A tryptophan on a short helix is the landmark of this site on the 2-iminobutanoate/2-iminopropanoate deaminase from Conexibacter. Around it lie a mix of polar and nonpolar side chains, and beside it runs a β-strand.

The target sequence: MSGSRPERREATAPPTAPGPAGPYSSAIVSGGFLFLAGQAAITPEGAIVRGTIEEQTEMTLANLAAVAEAAGADLRDAVKVTVYLTDIALWARMNTVYARWFDDPKPVRTVVACELNGFDVEIDAIVAVRS

The starting design, a 74-residue minibinder: MNLRIRGDLSRAIAELKRALERADEEEAAAIRKALSSLERLDRDVKELGMEIPEMEIELYRDEEGRAKIIITIH

Predicted structure:
Amino acid sequence: MSGSRPERREATAPPTAPGPAGPYSSAIVSGGFLFLAGQAAITPEGAIVRGTIEEQTEMTLANLAAVAEAAGADLRDAVKVTVYLTDIALWARMNTVYARWFDDPKPVRTVVACELNGFDVEIDAIVAVRS
Amino acid sequence: MNLRIRGDLSRAIAELKRALERADEEEAAAIRKALSSLERLDRDVKELGMEIPEMEIELYRDEEGRAKIIITIH
Repeated sequence: MSGSRPERREATAPPTAPGPAGPYSSAIVSGGFLFLAGQAAITPEGAIVRGTIEEQTEMTLANLAAVAEAAGADLRDAVKVTVYLTDIALWARMNTVYARWFDDPKPVRTVVACELNGFDVEIDAIVAVRS
Repeated sequence: MNLRIRGDLSRAIAELKRALERADEEEAAAIRKALSSLERLDRDVKELGMEIPEMEIELYRDEEGRAKIIITIH
């Protein structure tokens, strides 16, 4: 291992997406990938958007896409996606929106049910970027 | 109890119902909540014409001794 730290570059969320609400980066570029922090149905001003799971999923993916675009990447080049739902019953309806956002080959994916803080879906992703 | 299920939705529901028969009060509450969600999911996937891939379900106790269920789908 070299005597220096591995290269990592922060990518800042654009004004059209929420910024971090704690001690984390919105995105990091390293090793040919963009690592996106989780997003939810939250406005750029930080307000939780209450709505159907379809509406929440759409906004969540739009927030991820906005951060990816600001970093010079394209969310459609995702290689890994993780979806967190407050209730696994929401899986099918979430998928009706999710399926429109990704082309073949689809990113590898995990969907898990867990408690979330005020919204019903959260999504993070790892995106391939041009070297 | 510790319970780990891997299979389709139908197997998951059946195995959770069997586990309910031997569950204590806290485990039963967690299992009933999971069954309610899975039965609702089953209705939605049938109406939407979807198939669910293999599921993984784990029943465990957290550090405070509370019964928890994690459900994973891809």

Every structure and binding outcome here comes from prediction, and none has been measured.

In the starting model, the binder's second helix lies against the target helix bearing that tryptophan, W91, and makes contact through S37, R40, L41, V45 and L48. The binder loop that follows adds M50, I52 and P53. The binder's third strand pairs with the target strand, the backbones of I71 and I73 hydrogen-bonding to target A113 and V111, and the chain ends with H74 beside target R109 and T110. Each step alters the best design so far, called the parent, and is judged against it. Changes are always to the binder, and every residue numbered above 74 belongs to the target.

Swapped into the parent, the S37→N change is predicted to impair binding. Serine on the second helix hydrogen-bonds to target D87, and asparagine keeps that bond while also pressing against the aspartate. No contact is lost, so the cause is unclear, though the larger amide may fit less comfortably. The starting design remains the parent.

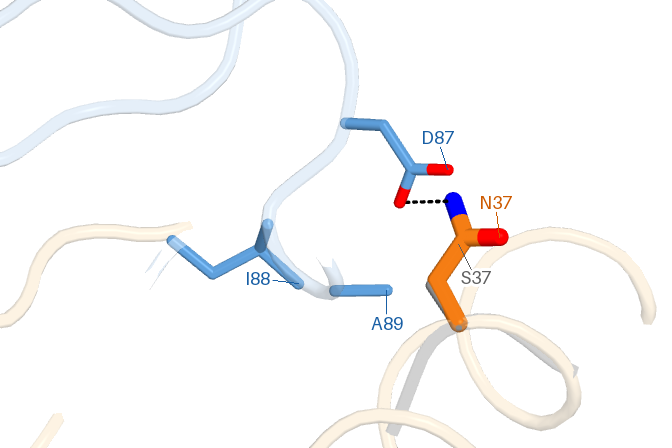
S37→N beside target D87, I88 and A89, with the old side chain in gray, the new one in orange and target residues in blue. In every panel, a dashed line is a polar contact in that particular model; the description keeps to bonds found in a majority of the models.

For H74→N, the predicted outcome is essentially no change in affinity. The terminal histidine hydrogen-bonds with target R109 and T110 and rests against T110. Asparagine gives up T110 but uses its backbone to bond with R109 and W91, which may compensate. A tie does not replace the parent, so H74 stays.

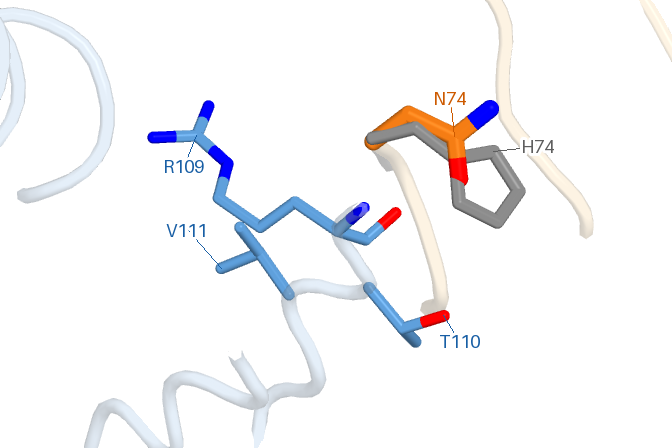
H74→N with target R109, T110 and V111.

Once I70→A is made, the modelled interaction is about as strong as the parent's. This third-strand isoleucine only grazes target V112, and alanine has no lasting contact at all. There seems to be little at the interface to lose, and the change is not kept.

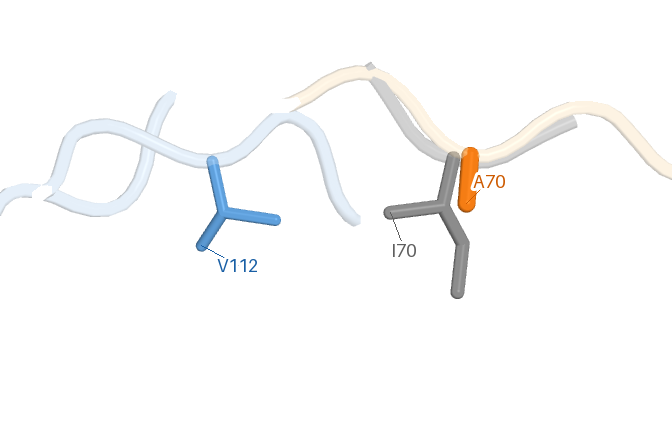
I70→A near target V112.

The L48→A/I71→V variant is predicted to lose affinity. Binder L48 sits against target A92 and T96, and alanine reaches neither. Valine at 71 preserves both the contact with target I88 and the backbone bond to A113, while binder L41 slips away from A89. The lost packing at 48 is a plausible cause, but two side chains shrink together and their effects cannot be separated. Neither change is kept.

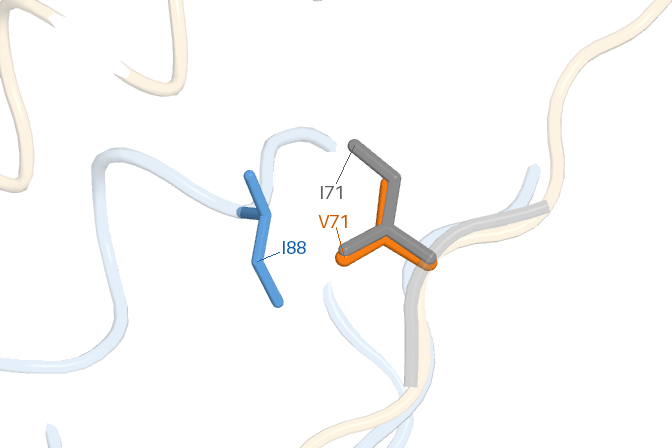
I71→V beside target I88.

Introduced into the parent, R40→E does not appreciably alter computed binding. Arginine and glutamate both lean on target A89, and nearby binder L41 picks up A92 while M50 picks up T96. Tolerance of a full charge reversal suggests that the charge at 40 matters little here. The parent keeps its arginine.

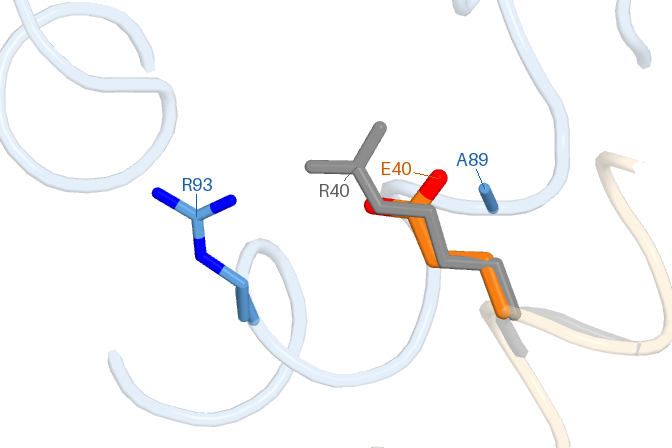
R40→E with target A89 and R93.

For L48→D/T72→K/I73→D, the prediction is a loss of affinity. Aspartate at 48 abandons target A92 and T96, and lysine at 72, like threonine, only skims the target strand. At 73, aspartate keeps the backbone pairing but trades packing against I88 and W91 for a hydrogen bond to W91, a salt bridge with R109 and closer engagement of V111. Elsewhere, binder L38 gains I88, L41 loses A89 and M50 loses N95. The new polar contacts may not repay the lost packing and the cost of stripping water from a charge. The set is discarded.

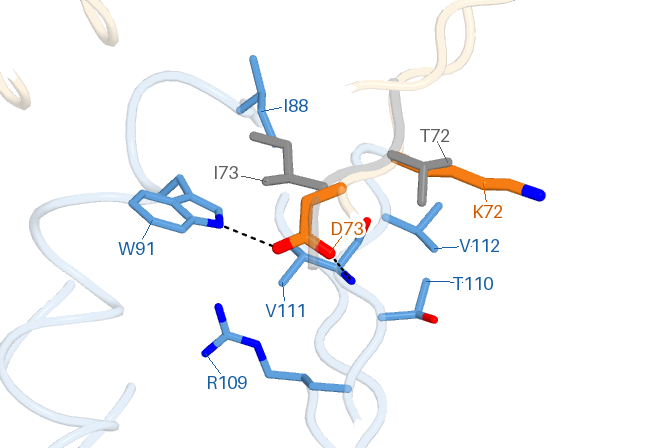
I73→D and T72→K with target I88, W91 and R109 through V112.

Once M50→Q is made, the predicted interaction is strengthened. The loop methionine simply rests against target A92 and N95. Glutamine has a similar reach and still touches A92, but its amide adds hydrogen bonds to the A92 backbone and to N95. Binder L48 also gains contact with R93. The likely lesson is that a polar group pays when it finds partners without sacrificing the fit. This design becomes the parent.

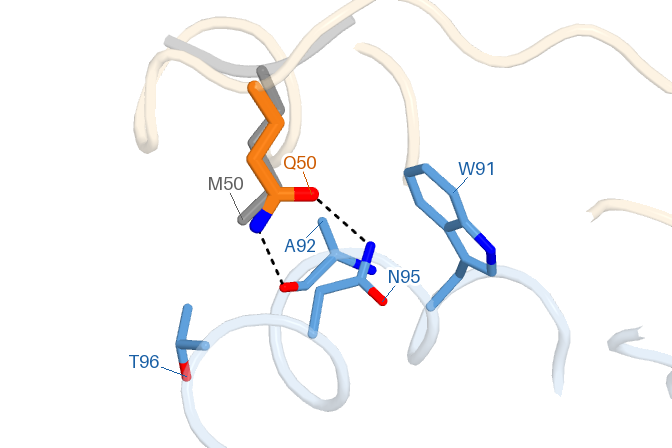
M50→Q among target W91, A92, N95 and T96.

The L3→A/A30→V/P53→Y variant gains predicted affinity. Binder positions 3, in the first strand, and 30, in the second helix, have no stable contact with the target before or after. Proline 53 lies against target W91, a contact that tyrosine gives up, while binder L41 newly reaches I88. A subtle repositioning is possible, but the contacts do not really explain the gain or show which change produces it. All three pass into the new parent.

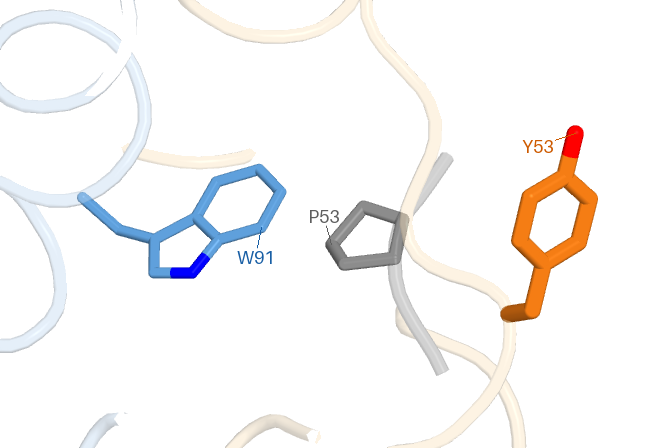
P53→Y near target W91.

Placed in this parent, E63→G leaves expected binding much as it was. Neither residue in this binder loop engages the target, and any flexibility that glycine adds has no evident effect. E63 stays.

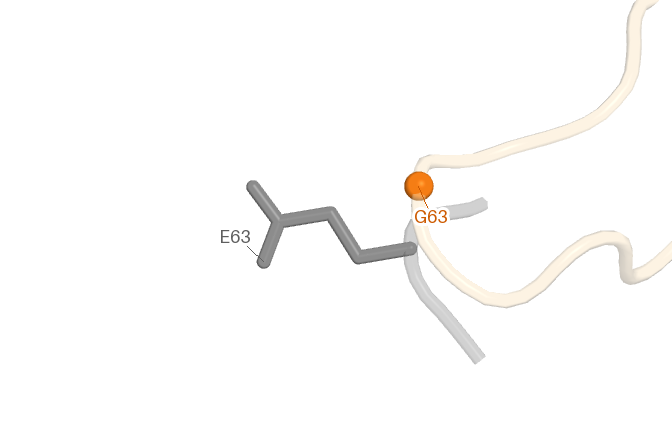
E63→G, with no target residue close enough to draw.

For V45→I/Q50→H/I52→W, the predicted outcome is a large loss of affinity. All three parent residues touch target W91. Isoleucine at 45 still does, and histidine at 50 lies against W91, A92 and N95 but lacks glutamine's hydrogen bonds. Tryptophan at 52 loses steady contact altogether. Meanwhile binder L41 exchanges I88 for A92, and D44 meets R93. Extra bulk may disturb the fit around W91 just as the polar anchoring disappears, though no single change can be blamed. The parent stands.

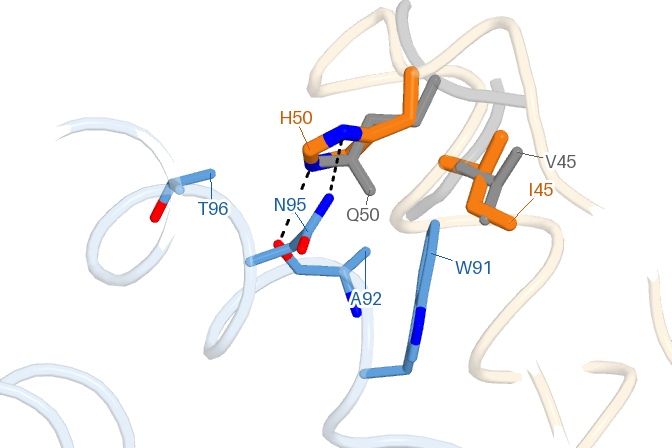
Q50→H and V45→I with target W91, A92, N95 and T96.

Once V45→T/T72→D is made, the modelled interaction is severely undermined. The contacts shift surprisingly little: residue 45 still meets target W91, and residue 72 still brushes T110 through V112. Binder L41 gains A92, and H74 trades its hydrogen bond to T110 for a backbone bond to R109. Chemistry offers two guesses. Threonine has valine's shape but brings a hydroxyl into a nonpolar contact, and aspartate is a poor strand former. Either could be responsible, and both are dropped.

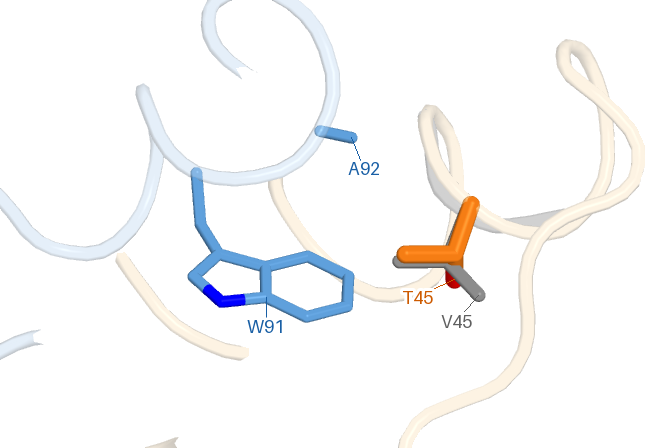
V45→T beside target W91 and A92.

The N2→E variant is expected to keep about the same affinity. Position 2, near the binder's amino terminus, makes no persistent target contact with either side chain, so the added charge has no partner across the interface. The parent is unchanged.

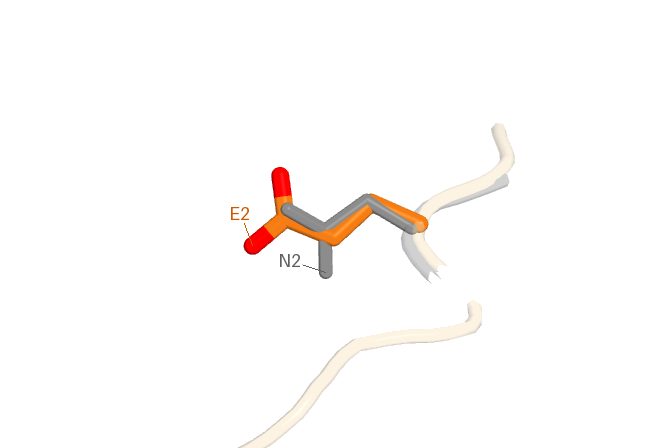
N2→E, with no target residue within drawing range.

Swapped into the parent, E21→A makes little difference to predicted binding. This first-helix position is out of contact with the target in both models, and alanine generally suits a helix well. E21 is retained.

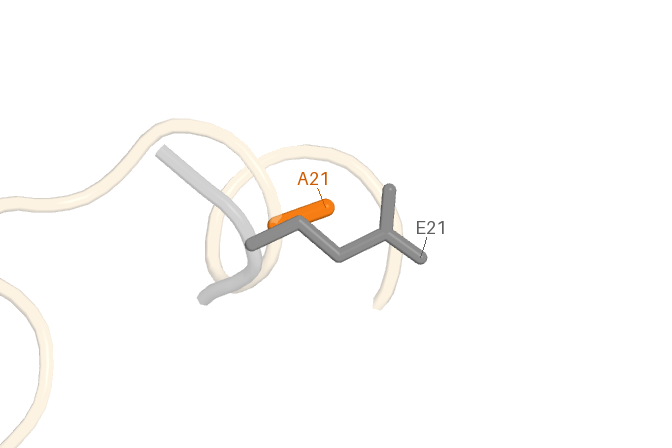
E21→A, with no target residue near enough to appear.

For L48→Y, the computed affinity is about level with the parent's. Tyrosine covers the same target residues as leucine, A92, R93 and T96, and binder L41 adds A92. The position apparently has room for an aromatic ring but draws no extra benefit from it, so leucine remains.

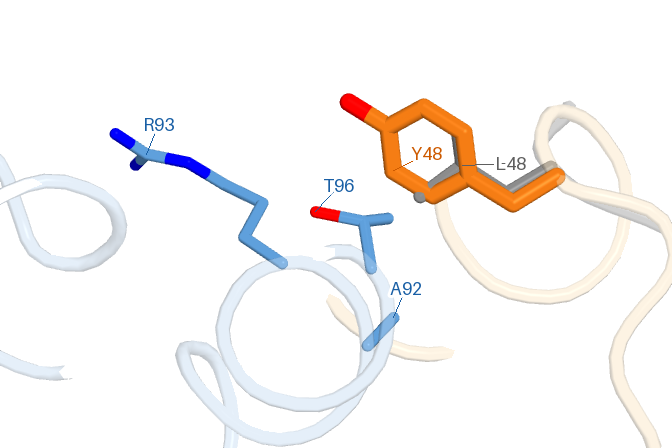
L48→Y with target A92, R93 and T96.

With D44→E/Q50→W in place, the predicted interaction is weakened. Binder D44 hardly reaches the target helix, whereas the longer glutamate settles against R93. Tryptophan at 50 spreads over target W91, A92, N95, T96 and A99 and hydrogen-bonds to T96. However, glutamine's bonds to A92 and N95 vanish, and binder L48 loses T96. A broader footprint may be a poor substitute for those well-placed bonds, although the change at 44 could also contribute. Neither is adopted.

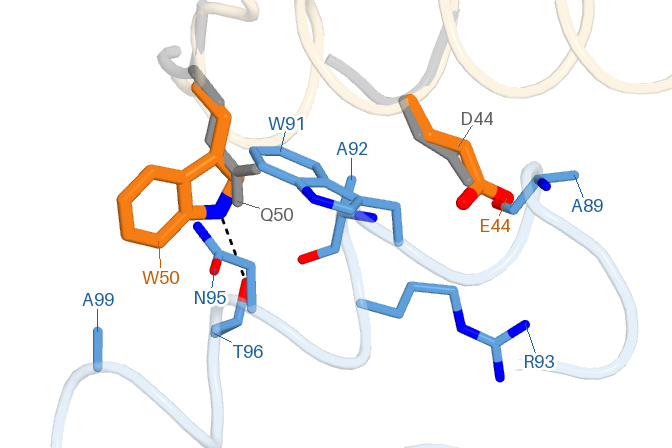
Q50→W and D44→E with target A89, W91, A92, R93, N95, T96 and A99.

The T72→R/I73→T variant is predicted to gain affinity. Where threonine 72 only skims the target strand, arginine lies against V112, presumably using the hydrocarbon part of its long side chain. Threonine at 73 lets go of target I88 but keeps the W91 contact and the backbone bond to V111; like isoleucine, it is β-branched and suits a strand. Binder H74 exchanges its T110 hydrogen bond for a backbone bond to R109. The new V112 contact is an attractive explanation, but the gain belongs to the pair, and both changes enter the parent.

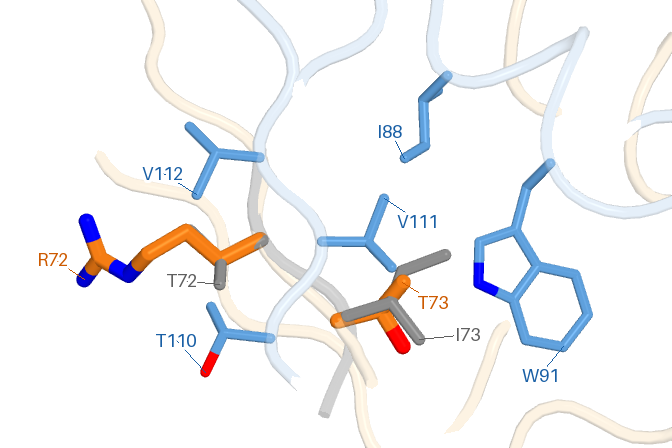
I73→T and T72→R with target I88, W91, T110, V111 and V112.

Brought into that parent, L41→V/D44→Y/I71→V sharply impairs modelled binding. Binder L41 spans target I88, A89 and W91, and the shorter valine loses I88. Tyrosine at 44 gains contact with R93, while valine at 71 keeps I88 and the backbone bond to A113. Trimming two side chains beside I88 may leave it poorly covered, especially as residue 73 no longer touches it. I71→V has now appeared in two unfavorable sets, though never alone. The parent is kept.

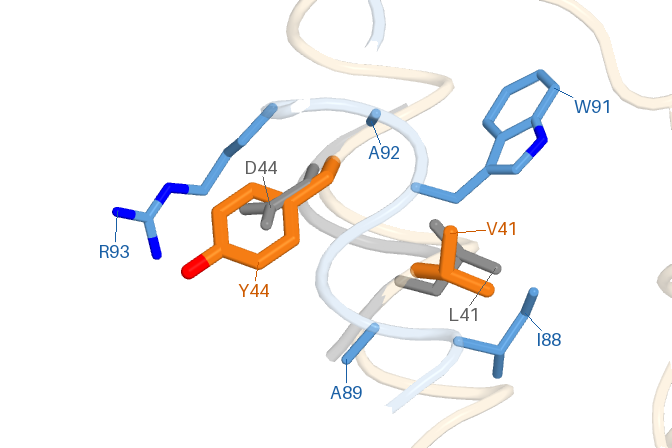
L41→V and D44→Y with target I88, A89, W91, A92 and R93.

For L41→W/L48→N, the predicted outcome is a steep fall in affinity. Tryptophan at 41 meets target I88, A89 and W91, just as leucine does. Asparagine at 48 loses T96 and retains only a glancing touch on A92. Binder T73 gains contact with V111, but Q50 loses its hydrogen bond to N95. Crowding at 41, lost packing at 48, or both could be unsettling the helix and the loop after it. Neither change is carried forward.

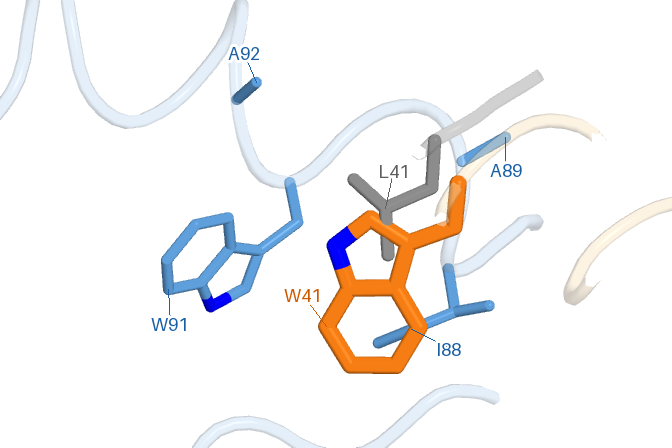
L41→W among target I88, A89, W91 and A92.

The best design overall therefore carries L3→A/A30→V/M50→Q/P53→Y/T72→R/I73→T. It is predicted to bind far better than the starting design, and its interface is modelled with confidence.

Its sequence: MNARIRGDLSRAIAELKRALERADEEEAAVIRKALSSLERLDRDVKELGQEIYEMEIELYRDEEGRAKIIIRTH

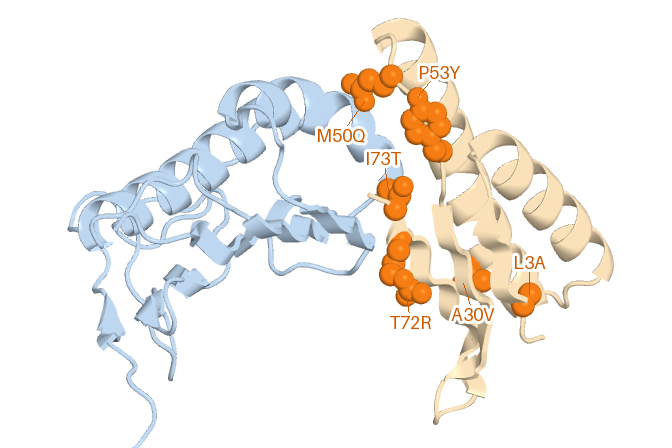
The whole final complex, with the target in pale blue, the binder in pale orange and side chains that differ from the start as orange spheres.

For this target, the predictions favor a binder that covers W91 and I88 with medium-sized aliphatic side chains: L41 bridging both, V45 and I52 against the tryptophan, and I71 against the isoleucine. At binder position 50 they favor glutamine, hydrogen-bonded to target N95 and the A92 backbone, the one gain traced to a single change. Position 48 appears to need enough nonpolar surface to reach target A92 and T96, which leucine and tyrosine supply about equally. Serine is preferred to asparagine at 37, opposite target D87. Along the strand, the favored arrangement keeps backbone bonds to target R109, V111 and A113, with binder R72 on V112 and T73 on W91. Binder positions 2, 21, 40, 63, 70 and 74 each tolerate the one replacement tried.

The remaining cautions are less certain because they come from combined changes. The predictions disfavor designs that shrink 41 and 71, put a small or short polar residue at 48, replace the amide at 50 with a ring, or pair threonine at 45 with aspartate at 72. They also go against the sets containing aspartate at 73 or tryptophan at 41 or 52. Overall, they favor a snug nonpolar fit around target W91, bordered by well-placed hydrogen bonds.